The target is a prevent-host-death protein from Curtobacterium, possibly a single domain of it: MTRRDGKPLVLTTKERSDDDEAVLDIAAQLIAAVTVNEHLPLHDRLAIPYPWLKMLSRADQQQFAREIVDVARGSFSLRQPRRLLLEMQAWRNSAEAIAAGWETTEPELLDEPVVVEKP

The starting binder is an antibody Fv with these heavy-chain and light-chain sequences: VH: EVQLVESGGGLVQPGGSLRLSCVASGLTVSKYPMSWVRQAPGKGLEWVSAIKAKNGIAYYSDSVKGRFTISRDSSMNTLYLQMDSLRVEDTAVYFCARMLLLELGPARDLVLVIDYWGQGTLVTVSS VL: QSVVTQPPSVSAAPGQKVTISCSGGSFFIGFFGVSWYQQLPGTAPKLLIYDKHRASSGIPDRFSGSKSGTSATLDITGLQTGDEADYYCGTLDVSKNSFVFGGGTKLTVL

Here is the predicted structure of the unmutated complex.
């Protein structure tokens, strides 16, 4: 869009505008977590704005803390903030699935082999 | 060798009721989330309901909510689907199935699968 | 509400490759790890792929899965006439605590 009164305008979709707002909210919360309560490990600080992290194992909470800061730096450096949004959503979706009780009473992996009916 | 064997399908009038049963062998139904999936003739798969292993809480698709009830009997190792207020649109083959939440690495890499399926039982709702 | 979309049909000649897509709309809400199911004519579906892994060693390695941002794909290489089937993707819709299948893709081998 061209200027009418000296200020350029940008046309964008509703979806992109909502994503940009969500990314700004995440960035603000990450900055707050990094700079406040420095006596706590980062994963415990991140559990304050993201209490759903407590549904994950301690190891996964620590992995989240390591990865989300790196993803944020990479995403903003490349000016691709949706990568941060997708990563955060993936972690949240997993925590919500665990909280909803979708796990078995004993976790199983299907990397090799699940016994299916023999041909 | 895992087997899931459905029974209880048949012909019923609209507004009627049926109870489907699924007897499991080679797996314990109370250990896993268990599910019913249906397929109308010539149509795709539609997930109907699941019952969770850990807390026994049930979830339903919007299309059956309030009309269908999933349950299990651990002593009989059997999954049930009580179908009430049946409609013509409920005509389908109904599959009993096991669900499994898989962790492929860190928890952000979860996937929910349906890895064992029965052969299905046909429910026909017709006047 | 999430919509899981697949092409209604794909076709290719024996020996060639097809790609079947699975997407959860414009947001990734409720869409996480994707599983793929093969339904041969007149049979129950079977689990083929979960995320990017084959469900068992009995699944030929010419079947593979991948994902990119908002979508997942099933690739089948070295097509054989026995691969003619309906293929479904599925995922958990976390927001509704429900499992969702795509509409299915009919594969024809010409």
């Amino acid at each position: 869009m061209t200027r009418r009164d000296g200020k350029p305008l940008v046309l964008t979709t509703k979806e992109r505008s909502d994503d940009d707002e969500a990314v700004l909210d995440i960035a603000a919360q990450l900055i707050a977590a990094v700079t406040v309560n420095e006596h706590l490990p980062l994963h415990d600080r991140l559990a304050i704005p993201y209490p759903w992290l407590k549904m994950l194992s301690r190891a996964d909470q620590q992995q989240f803390a390591r990865e989300i800061v790196d993803v944020a730096r990479g995403s903003f450096s490349l000016r691709q903030p949706r990568r941060l949004l997708l990563e955060m959503q993936a972690w949240r979706n997993s925590a919500e699935a665990i909280a909803a009780g979708w796990e078995t009473t004993e976790p199983e992996l299907l990397d090799e082999p699940v016994v299916v009916e023999k041909p | 060798e895992v087997q899931l064997v459905e029974s209880g399908g048949g012909l019923v009038q609209p507004g009627g009721s049926l109870r489907l049963s699924c007897v499991a062998s080679g797996l314990t139904v109370s250990k896993y989330p268990m599910s019913w999936v249906r397929q109308a003739p010539g149509k795709g798969l539609e997930w109907v309901s699941a019952i969770k292993a850990k807390n026994g809480i049930a979830y339903y698709s919007d299309s059956v909510k309030g009309r269908f009830t999933i349950s299990r009997d651990s002593s009989m190792n059997t999954l049930y689907l009580q179908m009430d207020s049946l409609r013509v649109e409920d005509t389908a083959v109904y599959f009993c199935a096991r669900m499994l939440l898989l962790e492929l690495g860190p928890a952000r890499d979860l996937v929910l699968v349906i890895d064992y399926w029965g052969q299905g039982t046909l429910v026909t709702v017709s006047s | 509400q999430s919509v899981v979309t697949q092409p209604p049909s794909v076709s290719a000649a024996p020996g060639q490759k097809v790609t079947i897509s699975c997407s959860g709309g414009s947001f990734f809400i409720g869409f996480f790890g994707v599983s793929w199911y093969q339904q041969l004519p007149g049979t129950a579906p079977k689990l083929l792929i979960y995320d990017k892994h084959r469900a068992s060693s009995g699944i030929p390695d010419r079947f593979s899965g991948s994902k990119s941002g908002t979508s997942a794909t099933l690739d089948i290489t070295g097509l054989q006439t026995g691969d003619e089937a309906d293929y479904y993707c599925g995922t958990l819709d976390v927001s509704k605590n429900s499992f969702v299948f795509g509409g299915g893709t009919k594969l024809t081998v010409l």

The site comprises helical target residues from Ala59 to Glu67 and Leu86 to Ala100, a loop from Gly101 to Glu106, and a short helical stretch beyond it. It combines many acidic side chains with hydrophobic ones such as Trp91, Trp102 and Leu110. Every structure and every statement about binding here comes from computation, not experiment. Residues are numbered sequentially along each chain rather than by an antibody convention. Each round makes one substitution in the template, the best design so far, and is judged against it.

The first round changes heavy-chain glutamate 103 to isoleucine, in CDR-H3, and the predicted consequence is greatly weakened binding. The glutamate lies near target Asp60, so removing its charge might seem helpful, yet the variant has no reliable pose. The contacts do not explain the loss, although a branched hydrophobic residue may suit this polar setting poorly.

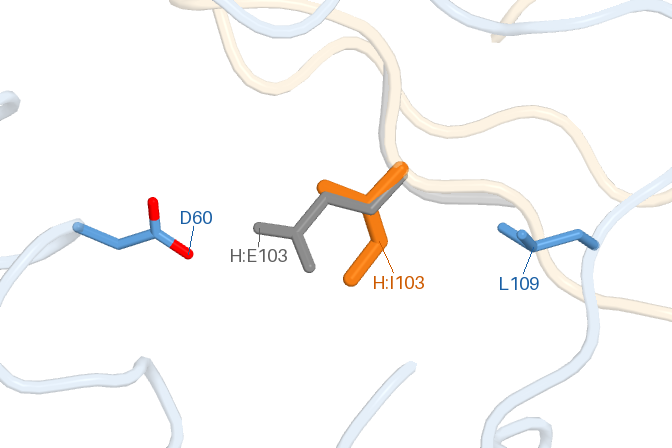
Heavy-chain glutamate 103 to isoleucine near target Asp60 and Leu109, with the old side chain in gray, the new in orange and target residues in blue. Dashes in these pictures mark polar contacts in a single prediction; the text counts only contacts that most of the models share.

Carrying heavy-chain proline 33 to arginine, in CDR-H1, the binder is expected to attach less firmly. Proline rests against target Trp102 and Thr104. Arginine keeps the tryptophan contact and hydrogen-bonds to the backbone of target Gly101, but the binder moves. Heavy-chain Leu100 and Leu101 gain contacts, while heavy-chain Ala50 and Lys52 leave Trp102. The compact proline probably fits this spot better than a long, charged residue.

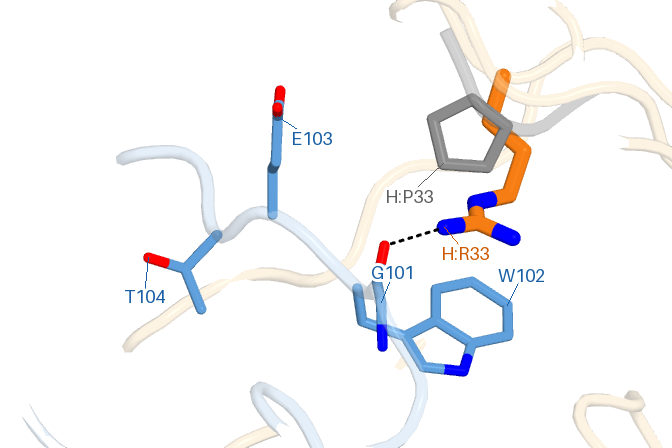
Heavy-chain proline 33 to arginine beside target Gly101, Trp102 and Thr104.

Changing heavy-chain tyrosine 32 to glycine, also in CDR-H1, makes little difference to the predicted complex's strength. Tyrosine lies against target Thr104 and Glu108 and hydrogen-bonds to the latter, whereas glycine only grazes Thr104. Heavy-chain Asp115 meanwhile reaches target Leu110. The ring and its hydrogen bond appear dispensable, but with no gain the template stands.

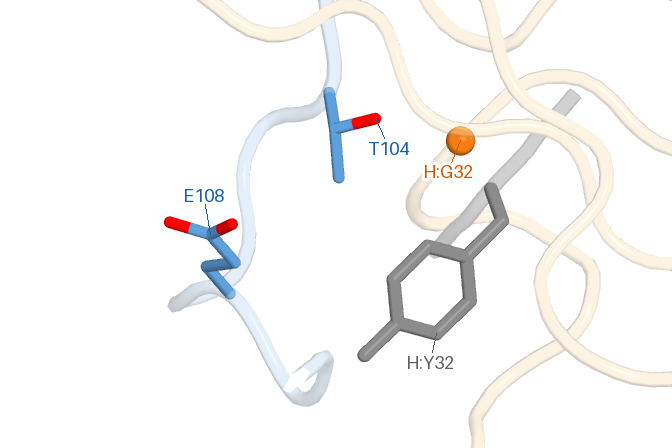
Heavy-chain tyrosine 32 to glycine, with target Thr104 and Glu108.

With light-chain tyrosine 50 to glutamine, predicted binding comes out much weaker than for the template. This framework tyrosine covers target Leu110, and with glutamine the model finds no dependable arrangement. A broad aromatic face plausibly shelters the leucine in a way that a flexible amide cannot.

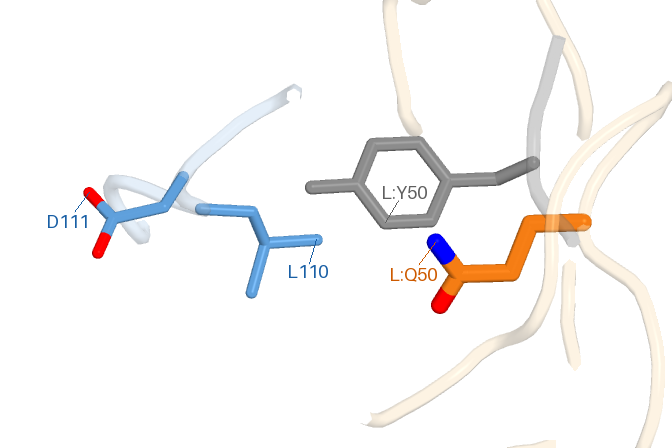
Light-chain tyrosine 50 to glutamine near target Leu110 and Asp111.

On changing heavy-chain leucine 110 to aspartate, in CDR-H3, computed binding goes down. Leucine sits against target Ser94 and Ile98. Aspartate hydrogen-bonds to the serine but gives up the isoleucine, and the binder repositions. One hydrogen bond probably cannot repay the lost hydrophobic contact and the cost of bringing a carboxylate to an acidic target.

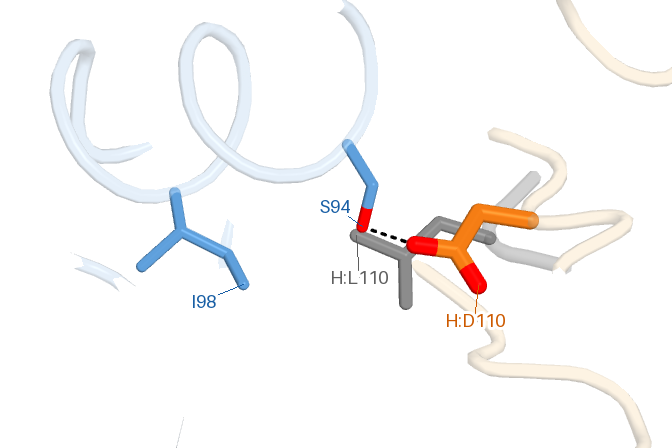
Heavy-chain leucine 110 to aspartate beside target Ser94 and Ile98.

The modelled interface for light-chain asparagine 97 to phenylalanine, in CDR-L3, is likely worse than that of the template. Asparagine hydrogen-bonds to target Trp102, a bond that a phenyl ring cannot make. The variant cannot be placed with confidence, so both lost polarity and added bulk remain possible causes.

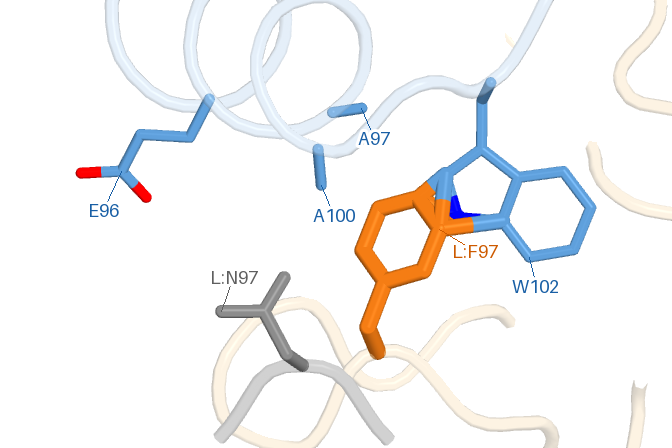
Light-chain asparagine 97 to phenylalanine among target Glu96, Ala97, Ala100 and Trp102.

The predicted consequence of heavy-chain arginine 108 to tyrosine, in CDR-H3, is weakened binding. Arginine forms salt bridges with target Glu67 and Glu87 while lying along target Ala90 and Trp91. No trustworthy pose emerges with tyrosine, which could supply nonpolar surface but has no positive charge. Pairing with the acids is therefore probably important here.

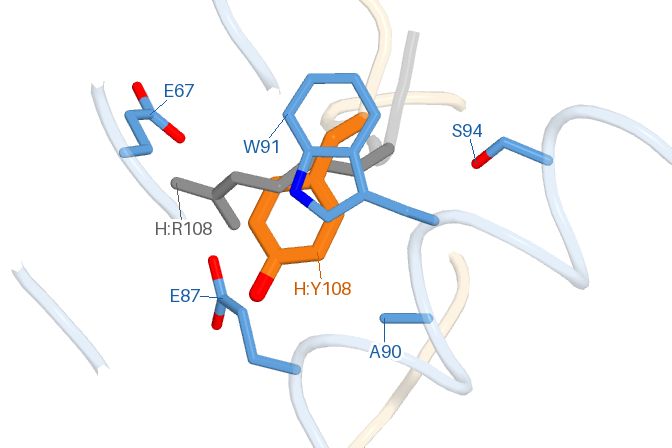
Heavy-chain arginine 108 to tyrosine among target Glu67, Glu87, Ala90 and Trp91.

Carrying heavy-chain lysine 52 to arginine, in CDR-H2, the binder is predicted to hold the target less firmly. Lysine hydrogen-bonds to the backbone of target Ala100 and leans on target Gly101 and Trp102. Arginine preserves the charge but leaves the pose uncertain. Its larger charged head may be hard to accommodate against this turn.

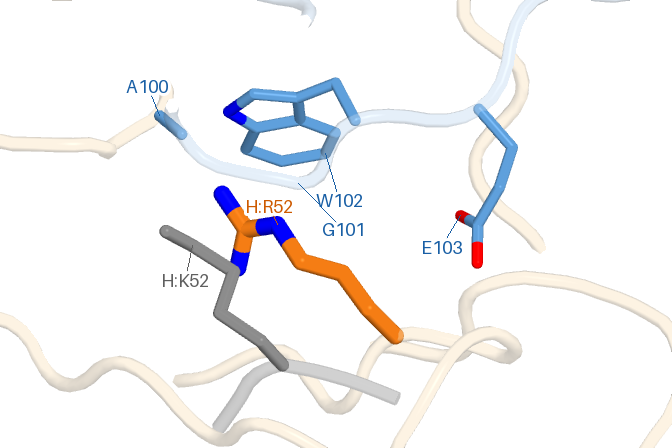
Heavy-chain lysine 52 to arginine beside target Ala100, Gly101 and Trp102.

Changing heavy-chain lysine 52 to leucine brings a large predicted gain in complex formation. Leucine gives up the hydrogen bond to target Ala100 but retains contact with Gly101 and Trp102, and the binder settles differently. Heavy-chain Lys54 now lies against target Glu103, heavy-chain Leu100 meets target Leu109, and heavy-chain Leu101 forms a backbone hydrogen bond with target Thr105. The polar links from heavy-chain Tyr32 and Arg98 to target Glu108 disappear.

The new Leu100 and Leu101 contacts also arose with arginine at heavy-chain position 33, so they alone are unlikely to explain the gain. Taken together, lysine, arginine and leucine suggest that position 52 prefers a compact nonpolar side chain to a long cation. This variant becomes the template.

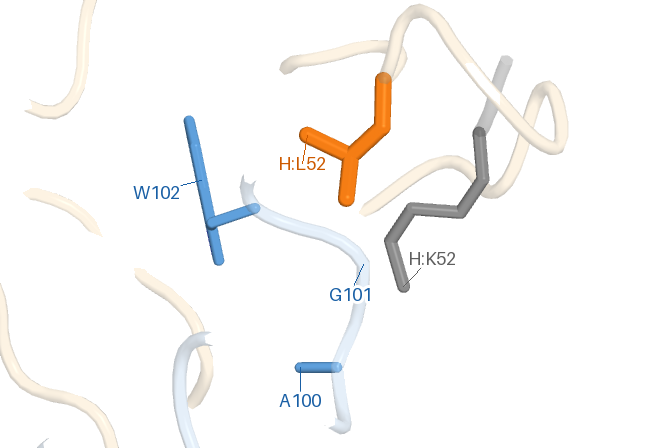
Heavy-chain lysine 52 to leucine beside target Ala100, Gly101 and Trp102.

With heavy-chain proline 106 to phenylalanine, in CDR-H3, predicted binding comes out stronger than for the template. In the current pose, proline contacts only target Gln63. Phenylalanine extends across target Ala59, Asp60 and Gln63, and heavy-chain Arg108 gains close contact with target Glu87. The larger ring probably helps by covering more of the helix. The substitution is carried forward alongside heavy-chain Leu52.

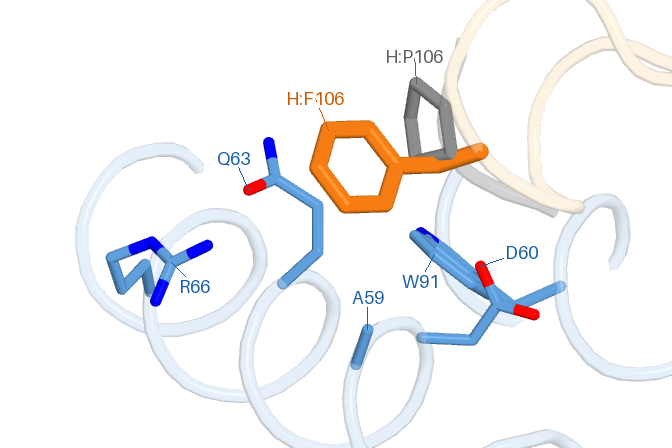
Heavy-chain proline 106 to phenylalanine near target Ala59, Asp60 and Gln63.

After light-chain phenylalanine 32 to leucine, in CDR-L1, computed binding stays roughly where it was. Phenylalanine spans target Asn93, Ser94 and Ala97, while leucine reaches only Asn93. Small rearrangements elsewhere may compensate, as heavy-chain Leu110 picks up target Ile98 and Thr104. The template keeps its phenylalanine.

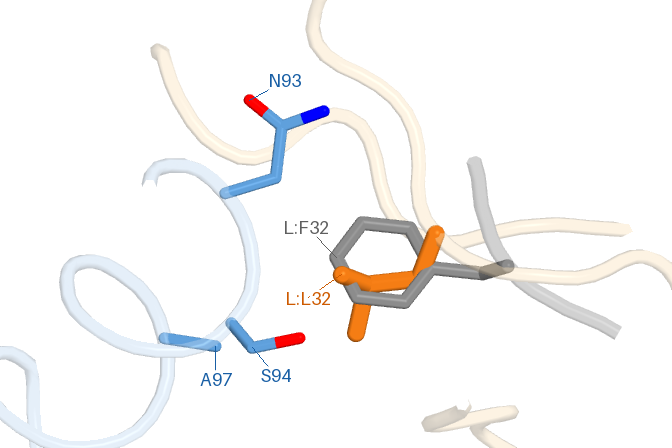
Light-chain phenylalanine 32 to leucine, with target Asn93, Ser94 and Ala97.

The modelled interface for heavy-chain tyrosine 59 to threonine, in CDR-H2, is likely about as good as the template's. Tyrosine hydrogen-bonds to the backbone of target Ala100, whereas the shorter threonine makes no lasting contact. Light-chain Asn97 regains its bond to target Trp102, which may offset the loss. The substitution is not adopted.

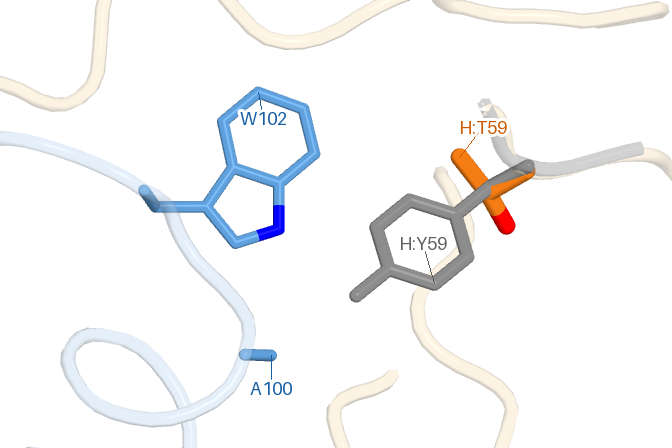
Heavy-chain tyrosine 59 to threonine near target Ala100 and Trp102.

The predicted consequence of heavy-chain tyrosine 59 to arginine is essentially preserved binding. Arginine takes over the hydrogen bond to target Ala100, and light-chain Phe31 gains contact with target Leu86. Since three quite different residues fare alike, with or without that bond, the position appears permissive. Tyrosine remains.

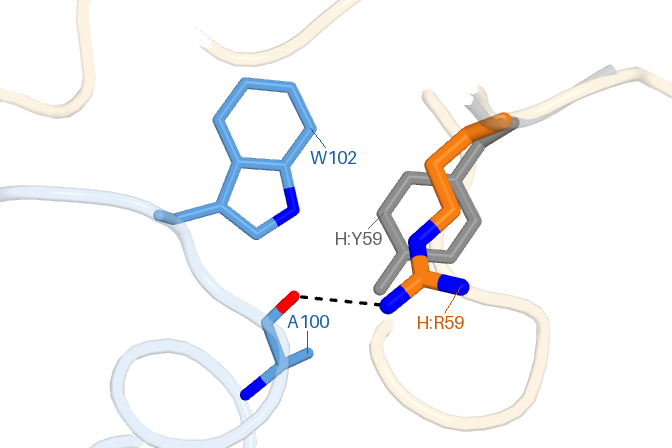
Heavy-chain tyrosine 59 to arginine near target Ala100 and Trp102.

Carrying heavy-chain leucine 101 to glutamine, in CDR-H3, the binder is expected to attach about as firmly as before. Both residues touch target Trp102 and form the backbone hydrogen bond with target Thr105. Glutamine also reaches target Glu103 and Thr104, while other contacts around Trp102 come and go. A bond between backbones can survive a change of side chain, which may explain the tolerance. The template is unchanged.

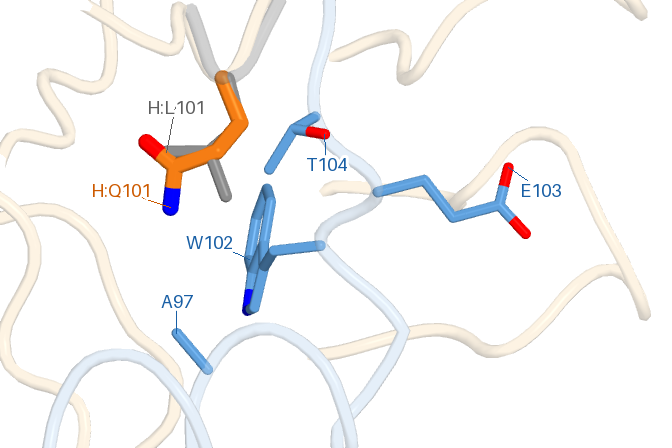
Heavy-chain leucine 101 to glutamine beside target Trp102, Glu103 and Thr104.

Changing heavy-chain alanine 107 to histidine, in CDR-H3, produces a large predicted loss in complex formation. Alanine nestles against target Asp60, and its backbone hydrogen-bonds to target Asp60 and Ser94. Histidine loses both bonds and merely brushes Asp60. Its heavy-chain neighbours also suffer, with Phe106 leaving target Ala59 and Arg108 losing close contact with target Glu87. The ring probably prevents the loop from seating closely.

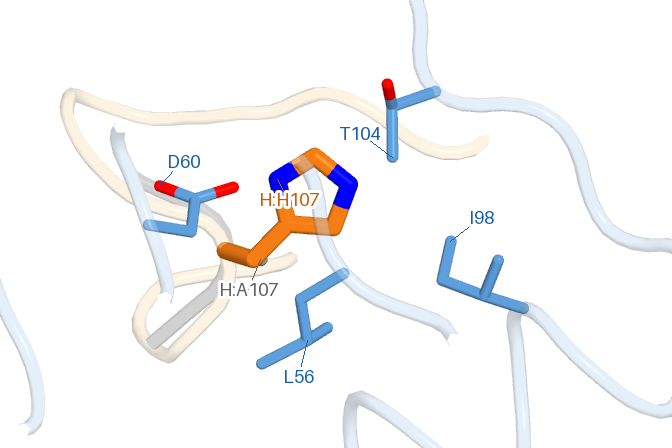
Heavy-chain alanine 107 to histidine among target Leu56, Asp60, Ile98 and Thr104.

The best design overall carries heavy-chain lysine 52 to leucine and proline 106 to phenylalanine. It is predicted to bind far better than the starting antibody, with a confidently modelled interface.

Its sequences are: VH: EVQLVESGGGLVQPGGSLRLSCVASGLTVSKYPMSWVRQAPGKGLEWVSAILAKNGIAYYSDSVKGRFTISRDSSMNTLYLQMDSLRVEDTAVYFCARMLLLELGFARDLVLVIDYWGQGTLVTVSS VL: QSVVTQPPSVSAAPGQKVTISCSGGSFFIGFFGVSWYQQLPGTAPKLLIYDKHRASSGIPDRFSGSKSGTSATLDITGLQTGDEADYYCGTLDVSKNSFVFGGGTKLTVL

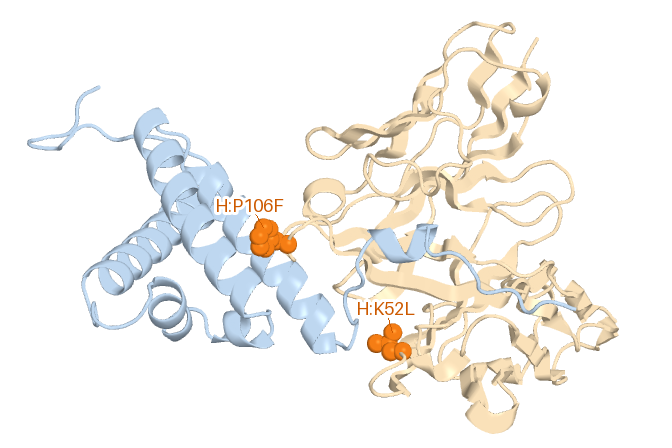
The final complex, with the target in pale blue, the binder in pale orange and the side chains that differ from the start as orange spheres.

For this target, the predictions favor a largely nonpolar surround for Trp102, including leucine at heavy-chain 52 and the compact proline at heavy-chain 33. Against the target's helices, they favor a CDR-H3 with a large ring at 106, a small residue at 107 whose backbone can approach Asp60 and Ser94, arginine at 108 to pair with Glu87, and a hydrophobic residue at 110. Light-chain Tyr50 is worth keeping over target Leu110, as is the small, polar light-chain Asn97. So is heavy-chain Glu103, which, despite nearby acids, hydrogen-bonds to target Thr104 and Thr105 in the final model.

Heavy-chain positions 32, 59 and 101 and light-chain position 32 tolerate the replacements tried. The predictions argue against long cations at heavy-chain 33 and 52, bulk at 107, loss of charge at 108 and an acid at 110. Although the site is acidic, they favor positive charge selectively, where it can meet a carboxylate, and close nonpolar fit over much of the rest.